The target is MKP1, a protein-tyrosine-phosphatase from Arabidopsis thaliana. Its site spans helices, strands and loops, and the binder is an antibody Fv, numbered sequentially along each chain.

Target sequence: ECSKVADHIYVGGDAVAKDKSILKNNGITHILNCVGFICPEYFKSDFCYRSLWLQDSPSEDITSILYDVFDYFEDVREQSGRIFVHCCQGVSRSTSLVIAYLMWREGQSFDDAFQYVKSARGIADPNMGFACQLLQCQKRVHA

Starting design: VH: EVQLVESGGGLVQPGRSLRLSCTASGFTFSYSWMDWVRQAPGKGLEWVAEIRNSKESYATYYAESVKGRFTISRDDSKSIVYLQMNSLRTEDTALYYCARLFYNEWYMDVWGKGTTVTVSS VL: DIQMTQSPSSVSASVGDRVTITCRASQSVSSYLNWYQQKPGKAPKLLIYYASNLQSGVPSRFSGSGSGTDFTLTISSLQPEDFASYFCQQGYSTPLTFGGGTKVEME

Backbone model:
């Protein structure tokens, strides 16, 4: 399913990523593909794509890219766009980036941001490494 | 005032090349996506090519009828969009417009006056 | 590619008439349907975007409606400056495609 997790941010899996009608019906303008090795840019000329190459592994470092992702989310918001963030299942990688953004943008704790995202998308479940990384960087993100 | 002005059209023989220019003014050109649309005499409008801004890594897209023959490019410092047209065919004869594309709803809100390309032997 | 079929191809009308132009897409384009006006020797001018939104500076006598495959442009009371050709354009899928046009001419 395609879940709205913020005013301009939607999250889902590969099944939504390859369904143009779902994307267009939700007014999606930008797509952040967290899994560029696995999922192609299905409608390259019809959306603005950015791809990341994240593994769903506790050892994958997501903190190094967070401020680039935040800048991108903010660029889309400032242009009145809507961004769809996806990985394979829309469970760990994509939701972790959105949780981090809410921590940064709204000043929420990891727990509060996670519960907010989970209330909009019940299958949201960052892997333990991502969760630990976000907890560890909470002070920097809130600074 | 927002303005787009095309130039570079003319009469050319099939197989030859021509380069069109579109000069923009009155808006922040470097943020805009720019498209070429053509209109054959007495015919409807046909989308030809698009070039996106630097945030999109200047990605380019082409109609199938021109892919491999036409190249769209831009110079943000001069606020100019180019269309390099190689291996021209008689069916490329048209009035060529440049336009600013608004990508949220995929409409063209600013159009130039057009420049005429005639391809005949 | 999504084909756009406009009807009628031409209409003869008088000042003050209500004019309705239709546009049909070969597959759903959601609300990604735009309308342009083109006078002879001039570039197209945007009238309506995203099916029903009036572009800034366009008179309120112009309106658009529809979604999916069937769309309508209406001129509620035709004015002398409205004699022109009108084109629809889908923005759902590249390549962007235009209807064949409808010429509105004086009776």
């Amino acid at each position: 399913e395609c879940s709205k997790v913020a005013d301009h941010i939607y999250v889902g899996g590969d099944a939504v990523a390859k369904d143009k009608s779902i994307l267009k019906n939700n007014g999606i303008t930008h797509i952040l593909n967290c899994v560029g090795f696995i999922c192609p840019e299905y409608f390259k000329s019809d959306f603005c794509y950015r791809s990341l190459w994240l593994q769903d592994s506790p050892s994958e470092d997501i903190t190094s890219i967070l401020y680039d992702v935040f800048d991108y989310f903010e660029d889309v918001r400032e242009q009145s766009g809507r961004i769809f963030v996806h990985c394979c299942q829309g469970v760990s990688r994509s939701t972790s980036l959105v949780i981090a953004y809410l921590m940064w943008r709204e000043g929420q704790s990891f727990d509060d941001a996670f519960q907010y995202v989970k209330s909009a998308r019940g299958i949201a479940d960052p892997n333990m490494g991502f969760a630990c990384q976000l907890l560890q960087c909470q002070k920097r993100v809130h600074a | 005032e927002v303005q787009l002005v095309e130039s570079g059209g003319g009469l050319v023989q099939p197989g030859r090349s021509l380069r069109l220019s579109c000069t923009a003014s009155g808006f922040t050109f470097s943020y805009s996506w720019m498209d070429w649309v053509r209109q054959a005499p007495g015919k409807g409008l046909e989308w030809v090519a698009e070039i996106r801004n630097s945030k999109e890594s200047y990605a380019t897209y082409y109609a199938e009828s021109v892919k491999g023959r036409f190249t769209i490019s831009r110079d943000d410092s001069k606020s100019i969009v180019y269309l390099q047209m190689n291996s021209l065919r008689t069916e490329d004869t048209a009035l060529y417009y440049c336009a600013r594309l608004f990508y949220n709803e995929w409409y063209m809100d600013v159009w130039g006056k057009g420049t005429t390309v005639t391809v005949s032997s | 590619d999504i084909q756009m079929t406009q009807s009628p191809s031409s209409v003869s009308a008088s000042v003050g008439d209500r004019v309705t132009i239709t546009c049909r897409a070969s597959q759903s384009v959601s609300s990604y349907l735009n309308w342009y006006q083109q006078k002879p020797g001039k570039a197209p001018k945007l009238l309506i975007y995203y099916a029903s939104n009036l572009q800034s500076g366009v008179p309120s006598r112009f309106s658009g409606s529809g979604s999916g495959t069937d769309f309508t442009l209406t001129i509620s009371s035709l004015q002398p400056e409205d004699f022109a050709s009108y084109f629809c354009q889908q923005g759902y899928s590249t390549p962007l495609t235009f209807g064949g046009g409808t010429k509105v001419e004086m009776e």

All complexes here are modeled, so every contact and outcome is a prediction rather than a measurement.

The site includes target K20, K24, N25, D75 and Q79 in helices, H30, C48 and R50 in strands, and T29, S80 and K44 to F47 in loops.

Is heavy W33->F/N104->Y/W106->K with light S93->H expected to keep, gain or lose binding? Heavy W33 rests on target C48, and heavy W106 on target D46. Heavy N104 touches target T29 and hydrogen-bonds to the Q79 and S80 backbone, while light S93 bonds to target K20.

It is predicted to lose binding heavily. The model cannot place the binder reliably, and no single swap can be blamed.

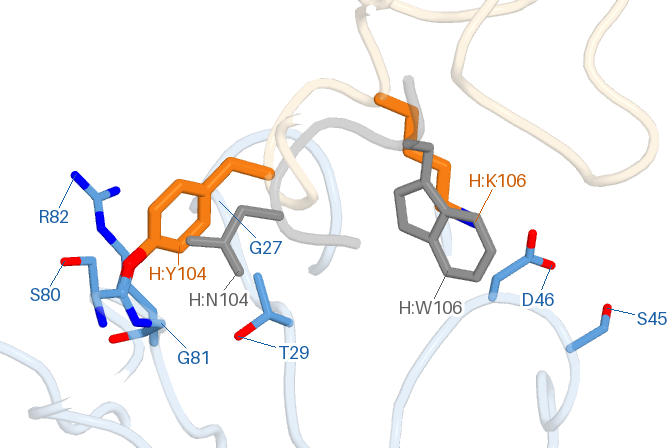
Heavy N104->Y/W106->K near target T29, D46 and S80, with old side chains gray, new ones orange and target residues blue. Throughout, dashed lines are the polar contacts of just the one model drawn; only those that persist from model to model count as bonds in the text.

How does heavy Y31->G/A59->Y/E105->Y compare with the current lead, still the starting design? None of the old residues touches the target steadily.

Predicted binding is comparable, so the swaps are dropped. Heavy Y59 lies against target K44 and hydrogen-bonds to it, without a net gain in this combination.

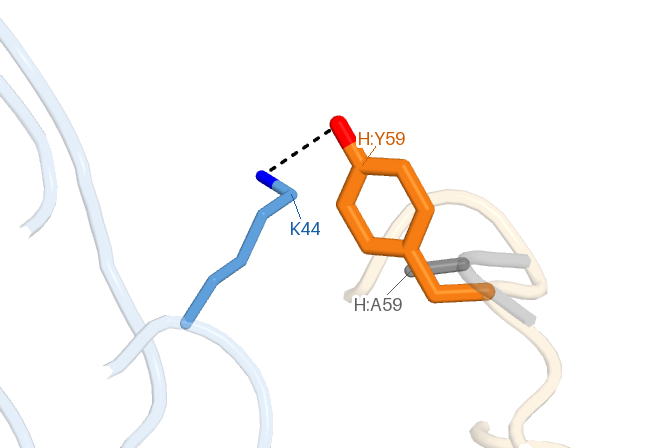
Heavy A59->Y beside target K44.

What might light S30->E/Y32->N/T94->N do to binding strength? In that order, the old residues hydrogen-bond to target N25, the K24 backbone, and both S45 and D46.

It is expected to weaken binding greatly. No dependable complex emerges, possibly because several polar contacts are disturbed at once.

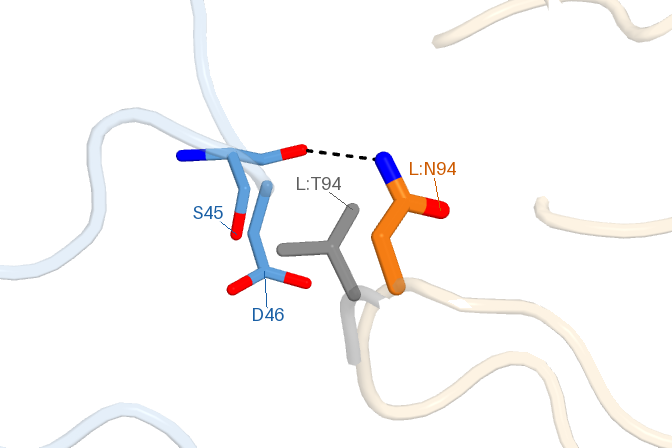
Light T94->N with target S45 and D46.

Does heavy Y31->G/S54->K/S57->D/A59->Y hurt or help? All four old residues lack steady target contacts.

It helps greatly in the prediction and becomes the current lead. Heavy Y59 again meets target K44, while the other three make no lasting contact. Unlike the second step, this one changes heavy 54 and 57 and retains heavy E105, but the contacts do not explain the different result.

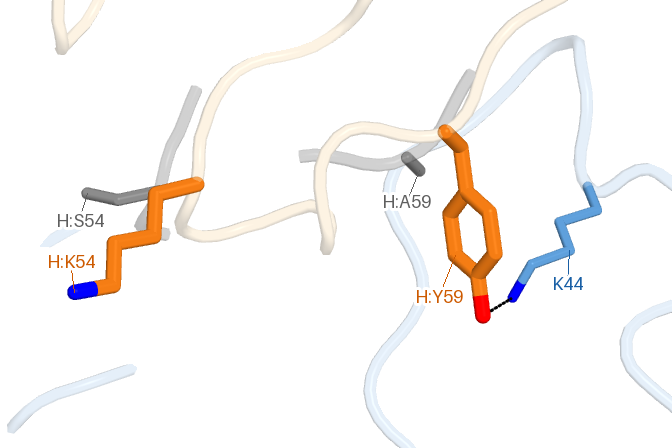
Heavy A59->Y/S54->K with target K44.

Would heavy D57->S/N104->H with light Y50->W keep, gain or lose binding? Heavy D57 has no steady partner, heavy N104 meets target T29, Q79 and S80, and light Y50 grazes target G27.

It is expected to keep about the same binding, and the current lead stays. Heavy H104 trades the target S80 hydrogen bond for packing, and light W50 brushes target K24. A new salt bridge from heavy E56 to target R50 may be offset by lost contacts with target K44 and S45.

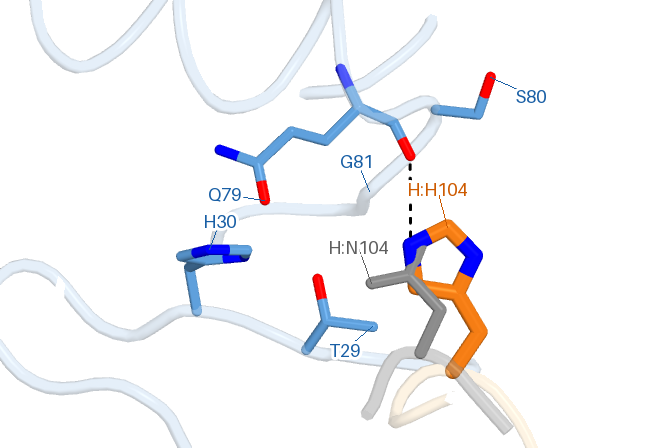
Heavy N104->H among target T29, Q79 and S80.

How does heavy D57->Y/N104->H with light T94->W fare against the current lead? The heavy positions start as in the last step, and light T94 hydrogen-bonds to target D46 and the S45 backbone.

Predicted binding is severely impaired. Heavy Y57 bonds to target R50 and heavy H104 sits as before, but heavy Y59 loses target K44. Light W94 retains its packing and backbone bond but lacks threonine's side-chain bonds. Replacing a small hydroxyl-bearing residue with a bulky ring is a plausible cause, though it is not tested alone.

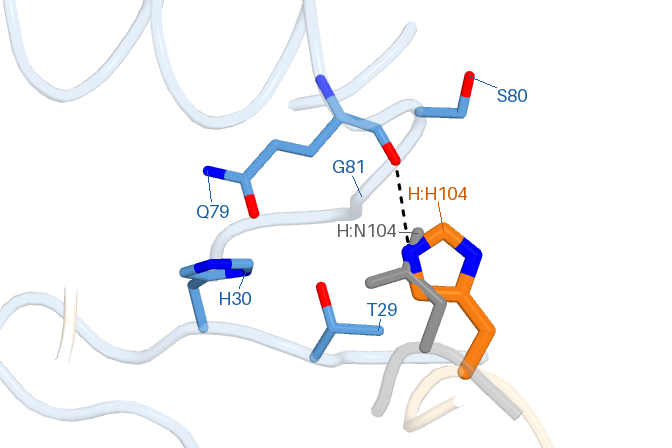
Heavy N104->H near target T29, H30, Q79 and S80.

What, if anything, does heavy Y61->W do to binding strength? This framework tyrosine leans on target S45.

Probably nothing, the model suggests, and it is not kept. The larger ring also reaches target K44, perhaps balancing the hydrogen bonds lost from heavy Y59 to target K44 and from heavy N104 to target S80.

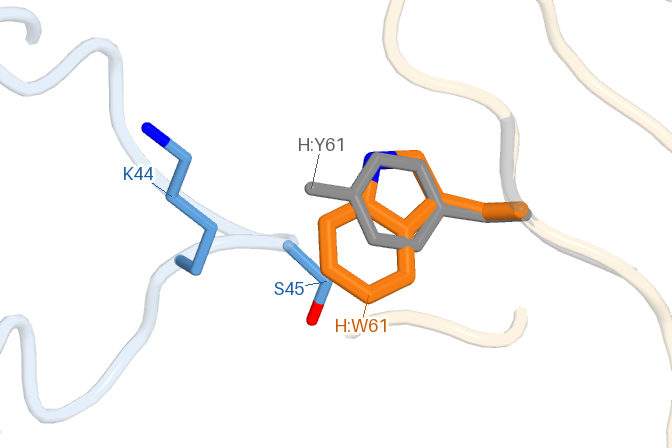
Heavy Y61->W beside target K44 and S45.

Does heavy N104->H alone hurt or help? This CDR-H3 asparagine touches target T29 and bonds to the Q79 and S80 backbone.

It is predicted to help slightly and joins the current lead. Histidine keeps the bond to target Q79 and lies against T29 and S80, suggesting that a flat polar ring suits this patch. Light Y32 and Y92 also gain bonds to the target backbone.

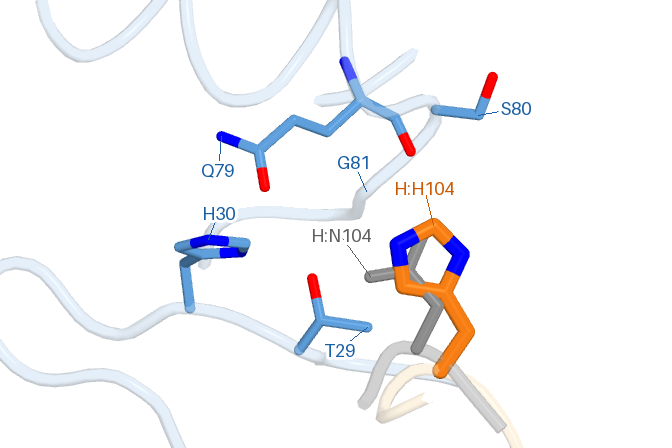
Heavy N104->H with target T29, Q79, S80 and G81.

Should heavy D57->Y/Y61->W with light S30->T keep, gain or lose binding? Heavy D57 has no steady partner, heavy Y61 now touches target K44 and S45, and light S30 bonds to target N25.

A slight gain is predicted, and all three swaps carry forward. Heavy Y57 hydrogen-bonds to target R50, heavy W61 keeps the same neighbors, and light T30 exchanges the hydrogen bond for packing against target S21 and N25. Tyrosine's reach or threonine's extra methyl may contribute, but neither is isolated.

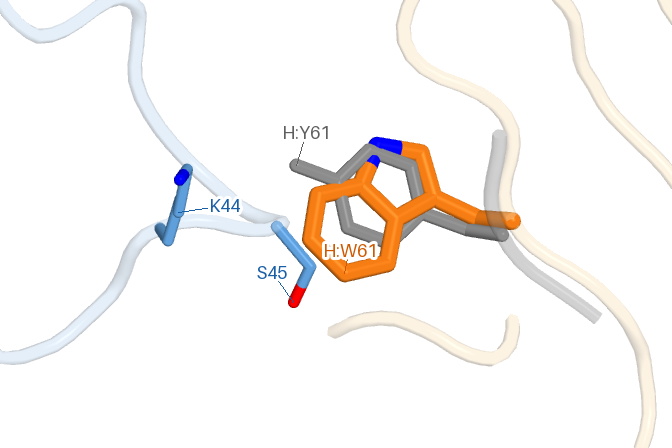
Heavy Y61->W near target K44 and S45.

Where does heavy E64->D with light T30->S/N53->E stand relative to the current lead? Only light T30 steadily touches the target, at S21 and N25.

Computed binding is comparable, and nothing is adopted. Light S30 recovers its bond to target N25, perhaps compensating for lost packing, while both acidic side chains remain without target partners.

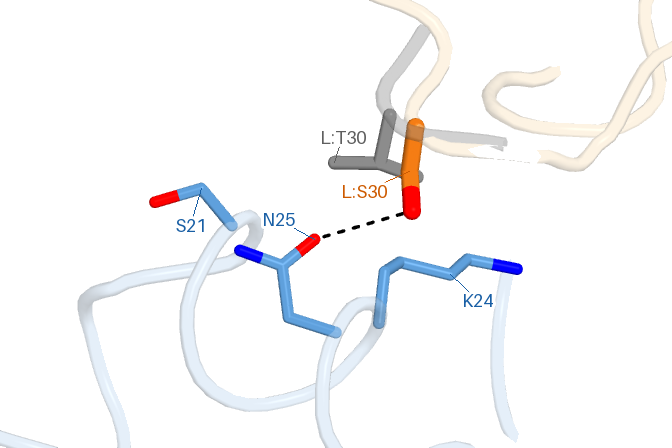
Light T30->S with target S21, K24 and N25.

What would heavy E64->D/M108->F with light S28->D do to binding strength? None of these positions holds a steady target contact.

Essentially no change is expected, and the current lead stands. The new residues also stay off the target, which probably explains the result.

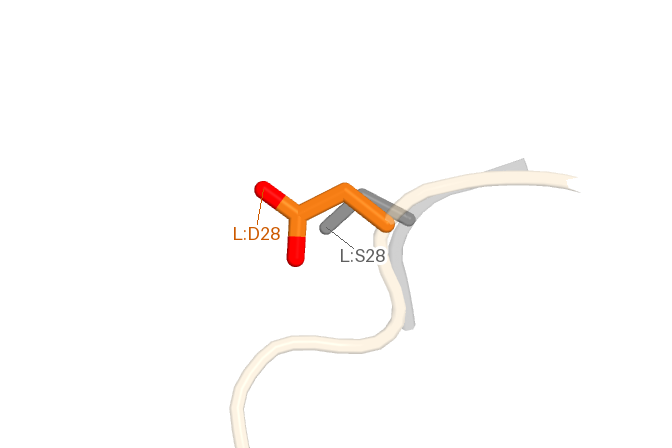
Light S28->D, with no target residue close enough to draw.

Does heavy W61->Y with light T30->S/Y50->D hurt or help? Heavy W61 rests on target K44 and S45, light T30 meets target S21 and N25, and light Y50 skims target K24.

It hurts slightly in the model. Heavy Y61 touches only target S45, light S30 bonds to target N25, and light D50 makes no steady contact. Small packing losses may add up.

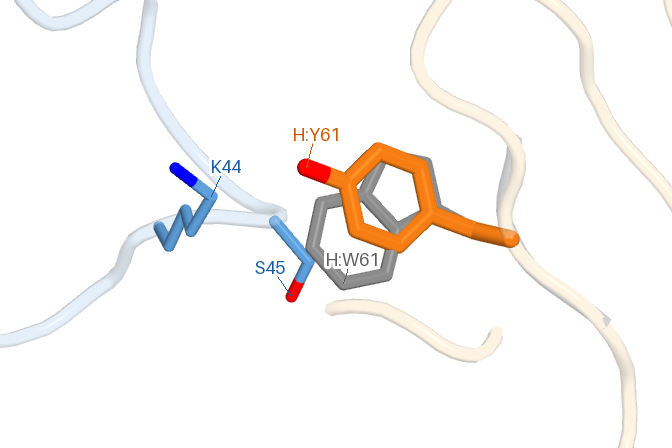
Heavy W61->Y beside target K44 and S45.

Is heavy W106->Y likely to keep, gain or lose binding? This CDR-H3 tryptophan lies against target D46.

A large loss is predicted, with no reliable placement of the binder. Tyrosine is also aromatic, so the size or shape of the indole ring seems to matter.

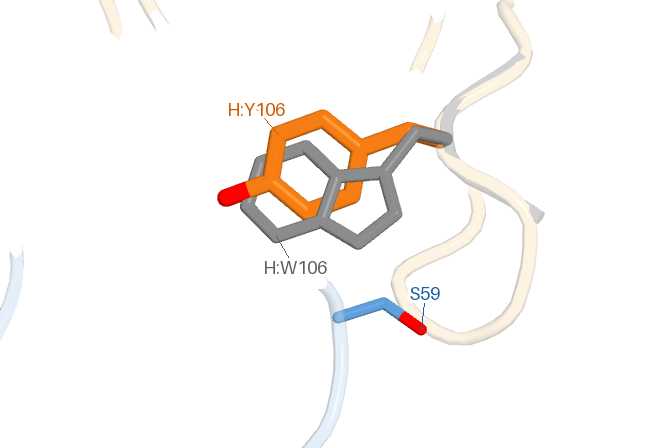
Heavy W106->Y with target S59, the old binder laid onto the new pose.

How does light T30->N/G91->E compare with the current lead? Light T30 touches target S21 and N25, and light G91 just reaches target K24.

Modeled binding is greatly impaired, and the binder's position becomes uncertain. Glutamate may not fit where glycine sits, though either swap could be responsible.

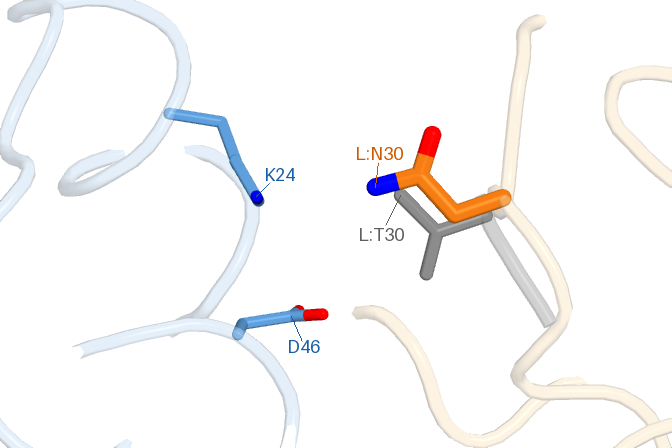
Light T30->N with target K24 and D46, the old binder laid onto the new pose.

The best design carries heavy Y31->G/S54->K/S57->Y/A59->Y/Y61->W/N104->H and light S30->T. Its interface is modeled with confidence, and its predicted binding is far better than at the start.

Final design: VH: EVQLVESGGGLVQPGRSLRLSCTASGFTFSGSWMDWVRQAPGKGLEWVAEIRNKKEYYYTWYAESVKGRFTISRDDSKSIVYLQMNSLRTEDTALYYCARLFYHEWYMDVWGKGTTVTVSS VL: DIQMTQSPSSVSASVGDRVTITCRASQSVTSYLNWYQQKPGKAPKLLIYYASNLQSGVPSRFSGSGSGTDFTLTISSLQPEDFASYFCQQGYSTPLTFGGGTKVEME

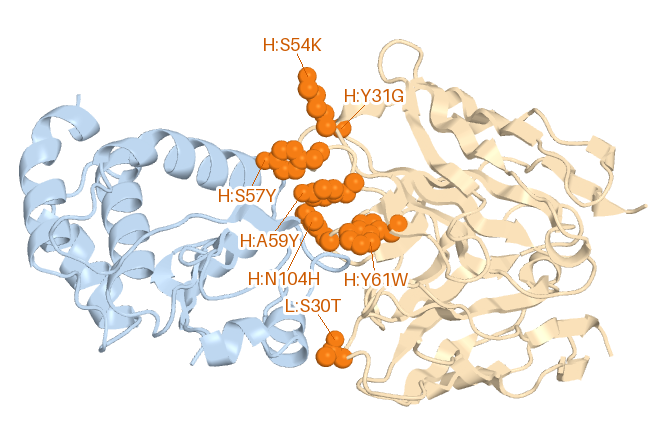
The whole final complex, target pale blue and binder pale orange, with side chains that differ from the start as orange spheres.

What does this target want from a binder?

The predictions favor surrounding the target's K44 to F47 loop with hydrogen bonds from heavy R52 and light T94, and with aromatic rings at heavy 59, 61 and 106, the last specifically tryptophan. Heavy W33 and Y103 cover target C48, heavy K55 supplies a positive charge to target D75, and light Y32, Y92 and S93 engage the target helix bearing K20 and K24. Histidine is slightly favored at heavy 104. Heavy G31, K54, Y57, Y59 and W61 and light T30 are supported only as parts of groups.

The predictions argue against replacing heavy W106 and, less certainly because other swaps come along, against losing the small hydroxyl side chain at light 94 or putting glutamate at light 91.